Nanobody variants against a bacterial iron-sulfur cluster carrier protein

Target, the iron-sulfur cluster carrier protein: MASDNEANLLPTPDQIESALEGVLDPELGVNIVALGLIYGIEVSPEGIVQLRMTMTTPACPLRTYLARQIAMQLSRIGGITGLRIEWVWDPPWTPEKMRPTARQQLGFPA

Starting nanobody, numbered sequentially along the chain: EVQLVESGGGLVQAGGSLRLSCVASGITVSTALIAWYRQPPGNERDWVATISPAKIVYADSVKGRFTVSRDNAKNTLYLQMNSLEPEDTATYYCWDRGSGIWGQGTLVTVSS

Co-folded model of the target and the binder:
């Protein structure tokens, strides 16, 4: 995998998702992937990352903070030329969207 | 439907204490993600603290002075505010992260 990256410089959606695990929700101390906030990831042939993601309220100032943290985290990945975040509210986020590790960390049933 | 009702706000002198209540219906506080926010006059809402079933996280500005607790029998969340400063003057809100529902708020005024 690593040796073949020289012919293809585009990151995969899975590589993007793994990098996003480095972005924490500051109010919960849990990463945004484990919280289930990422609804979709696409990478264009030009290297533009399109994220579909949510928050529980559209007016939350956390949205701006997270957008900055995401941009910083993804800037470390080669082949990315841009980032577009589509904030989505349907379906609504619920605690059931959390991965098991986040649920355990916050005390929800597995 | 989820409803949250804050109470306990009022006028208090600097250095004083106050306990706010957030009574919930439509959710169970022991299994919810609920946060306290505050809105100082003329400013945007600031995060204060969050309680989950297993842990509580506080904003640095209130850590050591504010304590969140809950009474599951009353389905109520509390915010105990000690060593109050004029900068703590704000309308205090509870917020259910799962539903996105805010309470109506309760005003706390801290005088010097």
């Amino acid at each position: 995998m690593a040796s073949d990256n020289e012919a293809n410089l585009l990151p995969t959606p899975d590589q993007i998702e793994s990098a996003l695990e480095g972005v924490l929700d500051p109010e919960l101390g849990v990463n945004i992937v484990a919280l289930g906030l990422i609804y979709g990831i696409e990478v264009s042939p030009e290297g533009i990352v399109q994220l579909r993601m949510t928050m529980t309220t559209p007016a939350c100032p956390l949205r701006t903070y997270l957008a900055r943290q995401i941009a910083m985290q993804l800037s470390r990945i080669g082949g990315i030329t841009g980032l577009r975040i589509e904030w989505v509210w349907d379906p609504p986020w619920t605690p059931e969207k959390m991965r098991p590790t986040a649920r355990q960390q916050l005390g929800f049933p597995a | 439907e989820v409803q949250l009702v804050e109470s306990g706000g009022g006028l208090v002198q600097a250095g004083g204490s106050l306990r706010l209540s957030c009574v919930a219906s439509g959710i169970t506080v022991s299994t919810a993600l609920i946060a306290w926010y505050r809105q100082p006059p003329g400013n945007e809402r600031d995060w204060v603290a969050t309680i989950s079933p297993a842990k509580i996280v506080y904003a640095d500005s209130v850590k050591g002075r504010f304590t969140v607790s809950r009474d599951n029998a009353k389905n109520t969340l509390y915010l105990q505010m000690n060593s109050l400063e004029p900068e703590d003057t704000a309308t205090y809100y509870c917020w259910d992260r799962g539903s996105g529902i805010w309470g109506q708020g309760t005003l706390v005024t801290v005088s010097s």

Nothing was measured in a lab: every structure and outcome here is a computed prediction.

Trial 1 applied P53→I/V57→W/R97→M to the starting nanobody, the first parent sequence, and predicted binding became far worse. Binder R97, in CDR3, had formed salt bridges with target D25 and E27, which neutral methionine cannot do. In CDR2, P53 had rested on target L106, G107 and F108, while V57 only grazed the target. The variant had no reliable pose.

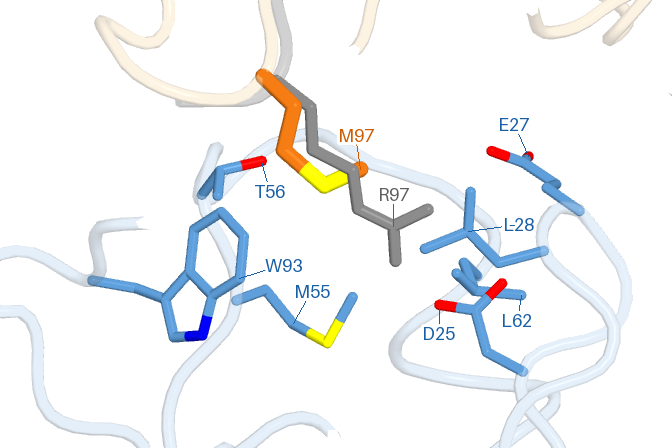
R97→M overlaid on the parent's pose near target D25, E27 and T56, with the old side chain gray, the new one orange and target residues blue. Here and below, any dashes link polar atoms that lie close in one sampled model; only those that persist from model to model count as bonds in the text.

In trial 2, A32→I/L33→W/R97→H greatly weakened the modelled interaction. Binder L33, in CDR1, had packed against target L28 and F108, whereas A32 made no lasting contact. Tryptophan might crowd that hydrophobic spot, and histidine lacks arginine's reach and dependable charge, but no clear pose emerged to check either idea.

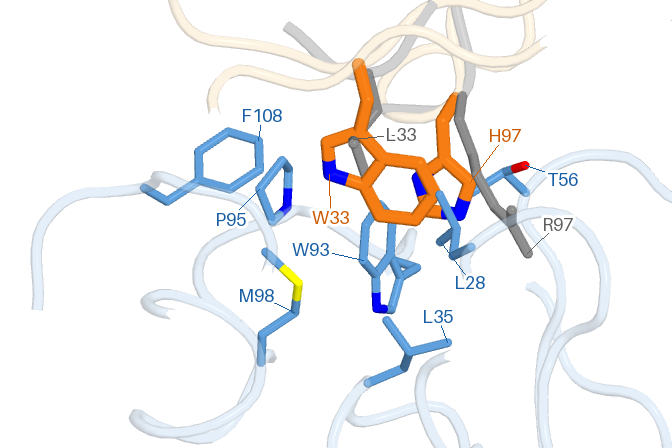
R97→H and L33→W overlaid on the parent's pose near target L28, T56 and F108.

Trial 3, L33→Y/S52→T/W95→F, was predicted to bind much worse. Binder S52 had hydrogen-bonded to the backbone of target L106, and W95 in CDR3 had only brushed the target. Threonine keeps the hydroxyl but adds a methyl group, while tyrosine enlarges position 33. The placement became uncertain, leaving the cause open.

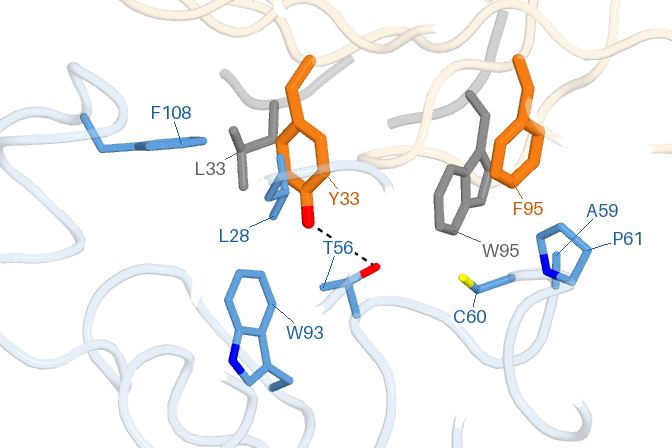
L33→Y and W95→F near target L28, T56 and F108.

With A32→S/V57→I in trial 4, the modelled interaction got weaker. Binder S32 now grazed target F108, and the larger I57 packed against target L28, which valine had hardly reached. These added contacts did not explain the decline.

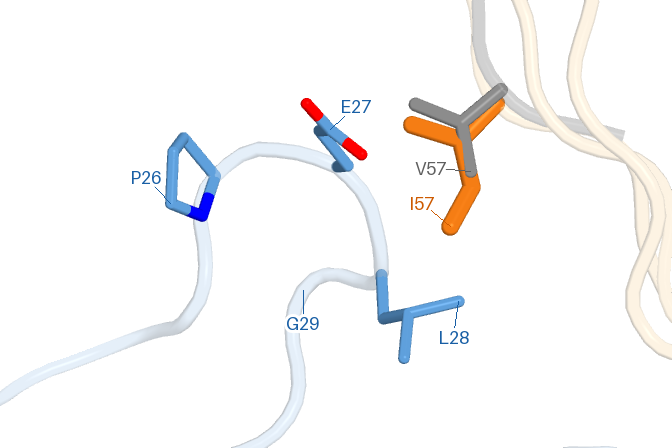
V57→I beside target P26, E27 and L28.

Trial 5 brought L33→R/W95→I and a steep fall in predicted binding, with no dependable pose. Arginine put a charge where the binder's leucine had met target L28 and F108, plausibly a poor match, although the loss of the W95 ring may also have mattered.

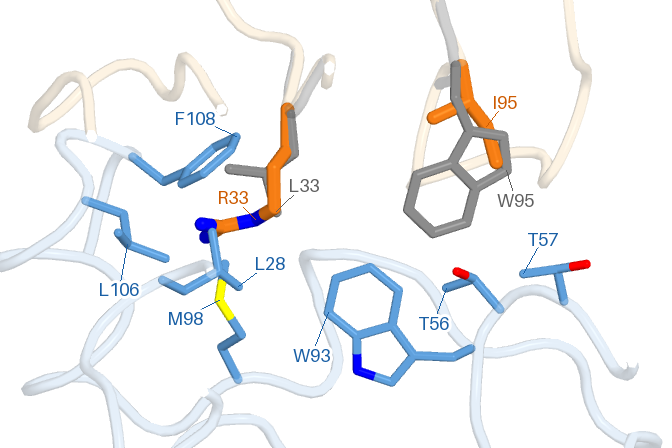
L33→R and W95→I overlaid on the parent's pose near target L28, T57 and F108.

For trial 6, L33→G/P53→L/G98→S, the modelled interaction was much weaker and the pose unresolved. Glycine removed one binder side chain that had lain against target F108, and leucine replaced another, the rigid proline. G98 in CDR3 had only skimmed target W93.

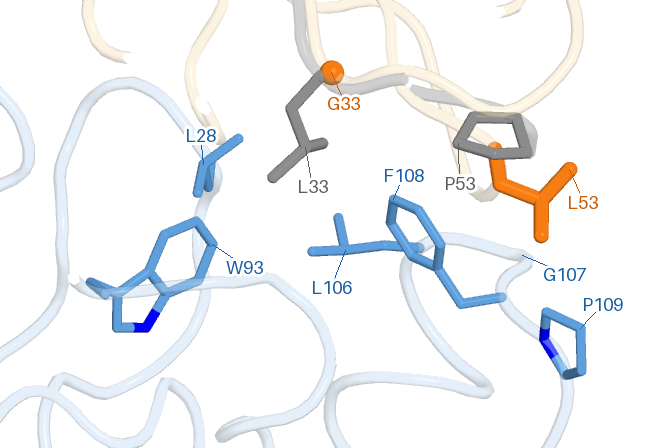
L33→G and P53→L overlaid on the parent's pose near target L28, L106 and F108.

Trial 7 combined T31→L/A54→V/K55→Y and was predicted to bind far worse. Binder A54 had shared a backbone hydrogen bond with target L106, K55 had bonded to the backbone of target L28, and T31 had grazed target F108. Bulkier groups may have disturbed CDR2's close approach, but no trustworthy pose showed this.

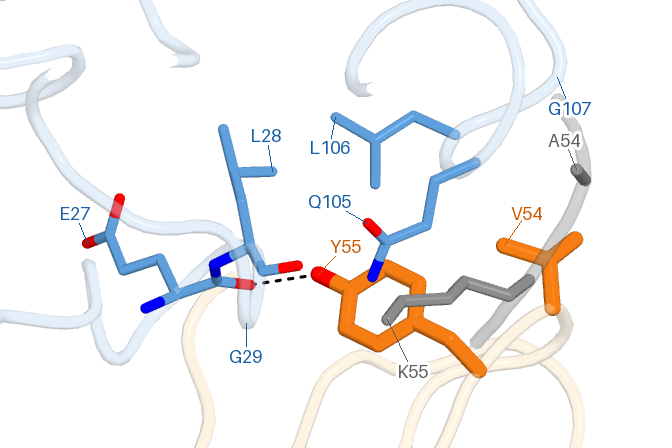
K55→Y and A54→V near target L28, G29 and L106.

After P53→R/G98→S in trial 8, predicted binding dropped sharply. A long, charged side chain replaced the binder proline beside target L106 to F108, and serine restricted the backbone freedom that glycine allows. Without a settled pose, neither could be singled out.

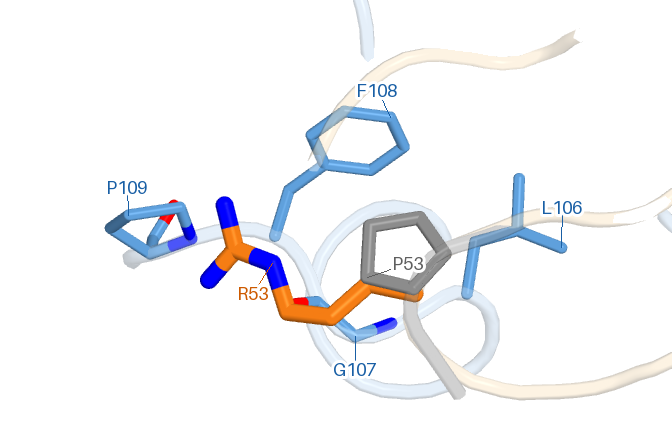
P53→R overlaid on the parent's pose near target L106, G107 and F108.

Trial 9, P53→Y/A54→R/G100→D, also left the modelled interaction far weaker, with no convincing placement. It enlarged two compact binder residues that had rested on target L106, possibly crowding them, and added a negative charge at a CDR3 position with no steady contact.

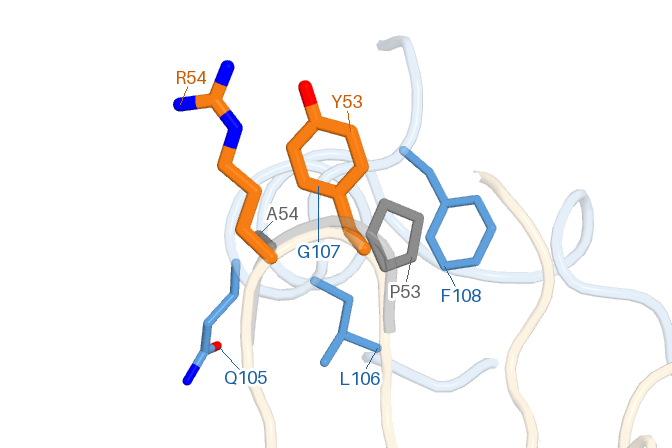
P53→Y and A54→R overlaid on the parent's pose near target Q105 to F108.

In trial 10, P53→K/W95→H/G98→I strengthened the modelled interaction and became the parent sequence. Binder I98 packed against target P95 and F108, supplying hydrophobic surface that glycine lacked, a plausible source of the gain. K53 took over A54's backbone bond to target L106, so proline was not essential. H95 merely brushed target T57. Binder K55 gained a bond to the backbone of target G29, while R97 lost its salt bridge to target D25 and its packing on target L28.

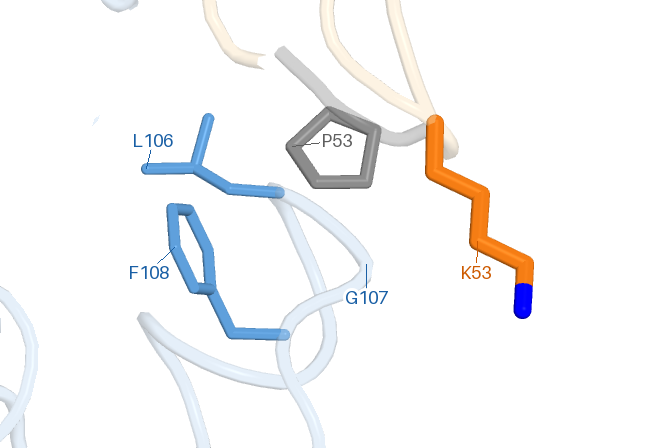
P53→K beside target L106, G107 and F108.

Trial 11 introduced S52→D/K55→P/I98→T, and predicted binding was far worse, with no reliable pose. Aspartate cannot donate a hydrogen bond as binder S52 could to the target L106 backbone, and proline cannot reproduce K55's bonds to target L28 and G29. Threonine also offered less hydrophobic surface to target P95 and F108.

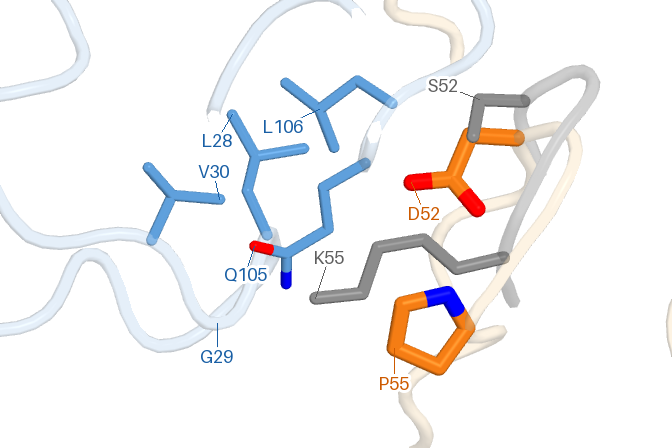
K55→P and S52→D near target L28, G29 and L106.

L33→Y/T50→N/A54→Y, in trial 12, weakened the modelled interaction greatly. Binder T50 in CDR2 had hydrogen-bonded to the backbone of target E27, and asparagine would present its polar group differently. The two tyrosines added bulk near target L28, F108 and L106. An uncertain pose prevented separating these effects.

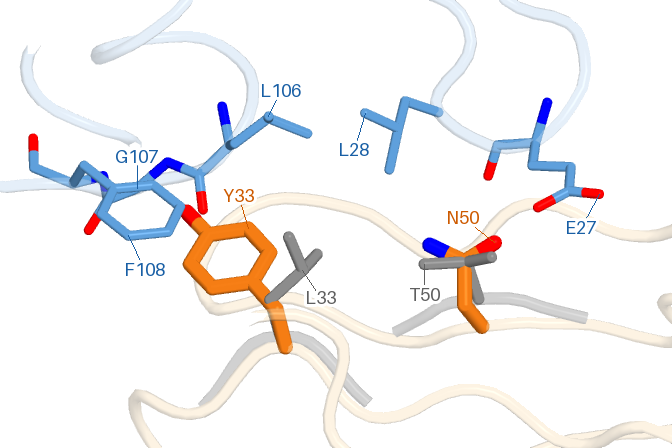
L33→Y and T50→N overlaid on the parent's pose near target E27, L28 and F108.

Trial 13, V57→I/H95→W/G100→R, was predicted to bind better and became the parent sequence. Binder I57 covered target E27 as well as L28, and the restored W95 laid its broad ring against target T57 and P58. R100 reached target P92 and bonded to the backbone of target W93. Binder Y37 also gained a bond to target T57, though K55 left target L106. The wider coverage probably helped, but V57→I had featured in trial 4's decline, and no replacement was tested alone.

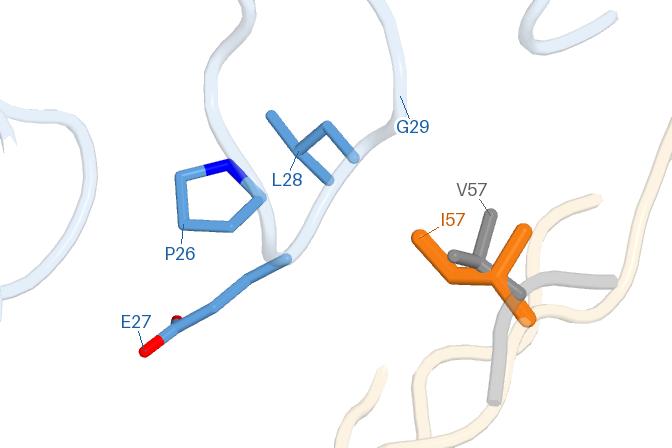
V57→I next to target P26 to G29.

Trial 14 made L33→I/T50→F/R97→Y, and the modelled interaction got much weaker. Binder F50 packed on target L28, L106 and F108 but gave up the bond to the target E27 backbone. Y97 lost the salt bridge to target E27, and I33 moved from target L28 toward G107. Binder Y37 lost its packing on target E27, as did S52 and A54 on target L106. The new hydrophobic contacts apparently could not compensate.

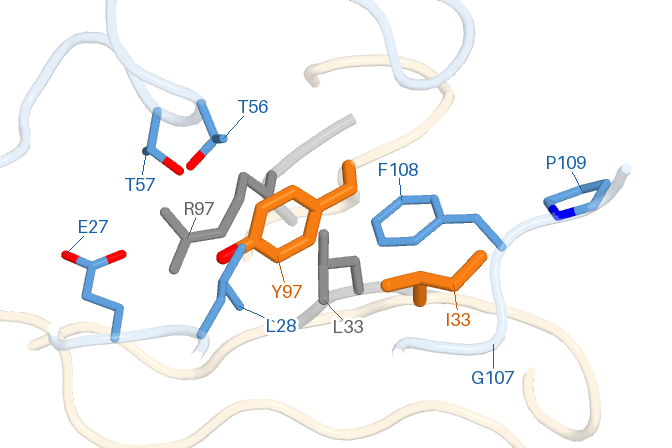
R97→Y and L33→I near target E27, L28, T56 and F108.

With T50→S/K53→P, trial 15 improved predicted binding and became the parent sequence. The smaller binder S50 kept the hydroxyl bond to the target E27 backbone. The restored P53 rested on target G107 and F108, A54 regained its backbone bond to target L106, and K55 packed there again, suggesting that proline helped shape CDR2. Meanwhile, binder L33 traded target L28 for W93, and R100 lost its bond to target W93.

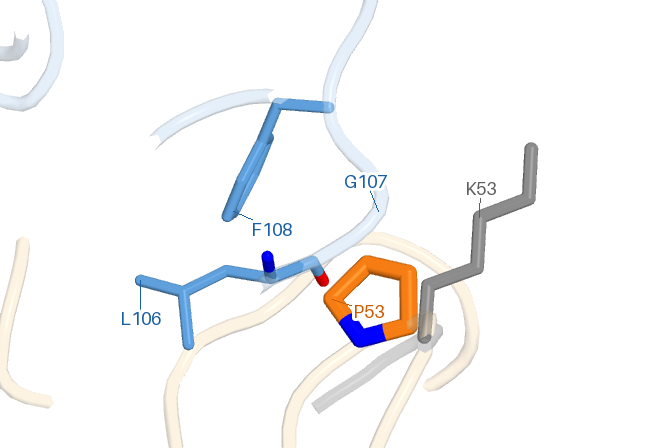
K53→P beside target L106, G107 and F108.

In trial 16, A32→S/S50→T/R97→Y left the modelled interaction about the same, and the parent sequence was kept. Binder Y97 replaced the salt bridge to target E27 with a hydrogen bond and still packed on target L28 and T56. T50 retained the bond to the target E27 backbone, and S32 grazed target F108. A charge at position 97 thus seemed dispensable here, hinting that trial 14's loss owed more to I33 or F50.

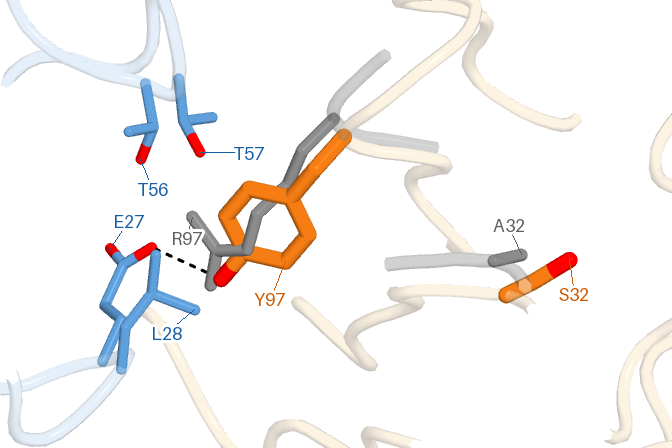
R97→Y and A32→S with target E27, L28, T56 and T57.

Trial 17, S52→V/K55→L/R97→T, was predicted to bind far worse. Binder V52 and L55 still packed on target L106 but lost the hydrogen bonds to the backbone of target L106, L28 and G29. The short T97 touched target T56 and W93 without reaching E27. Losing these polar links together probably outweighed the packing that remained.

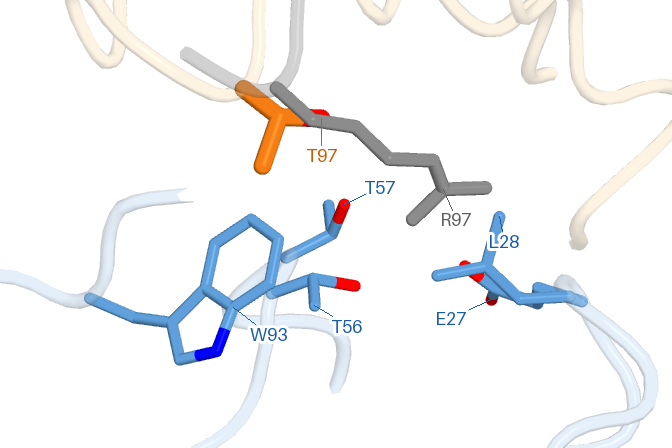
R97→T near target E27, T56 and W93.

The best design overall came from trial 15. It differed from the start by T50→S/V57→I/G98→I/G100→R, had a confidently modelled interface and was predicted to bind far better.

Its sequence: EVQLVESGGGLVQAGGSLRLSCVASGITVSTALIAWYRQPPGNERDWVASISPAKIIYADSVKGRFTVSRDNAKNTLYLQMNSLEPEDTATYYCWDRISRIWGQGTLVTVSS

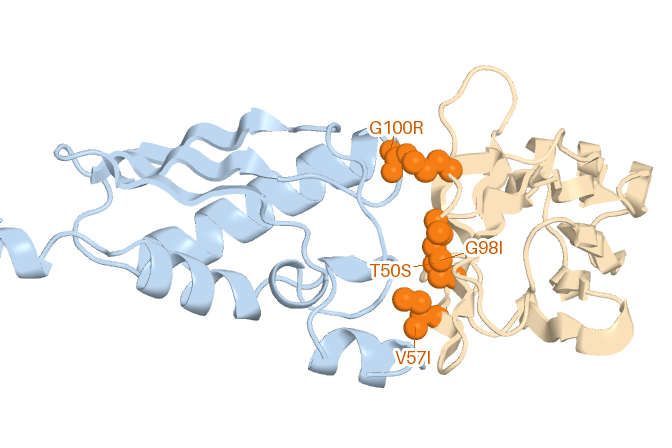
The final complex, with the target pale blue, the binder pale orange and side chains that differ from the start as orange spheres.

Against this target, the predictions favored polar partners around target E27: binder Y37, a small hydroxyl at position 50, and a long hydrogen-bonding side chain at 97, either arginine or, in one setting, tyrosine. Binder S52, A54 and K55 held the target's backbone at L106, L28 and G29, with P53 seated on G107 and F108.

Around those bonds, the predictions favored hydrophobic packing: binder L33 on target W93 and F108, W47 and I57 along the target's P26 to L28 stretch, W95 on target T57 and P58, and I98 on target P95. Binder R100 was carried forward but was not a steady part of the final interface.

The predictions disfavored variants that replaced binder L33, enlarged A54, or exchanged the polar groups at 50, 52 and 55 for hydrophobic ones. Since replacements always came in groups, these are patterns across trials rather than isolated effects.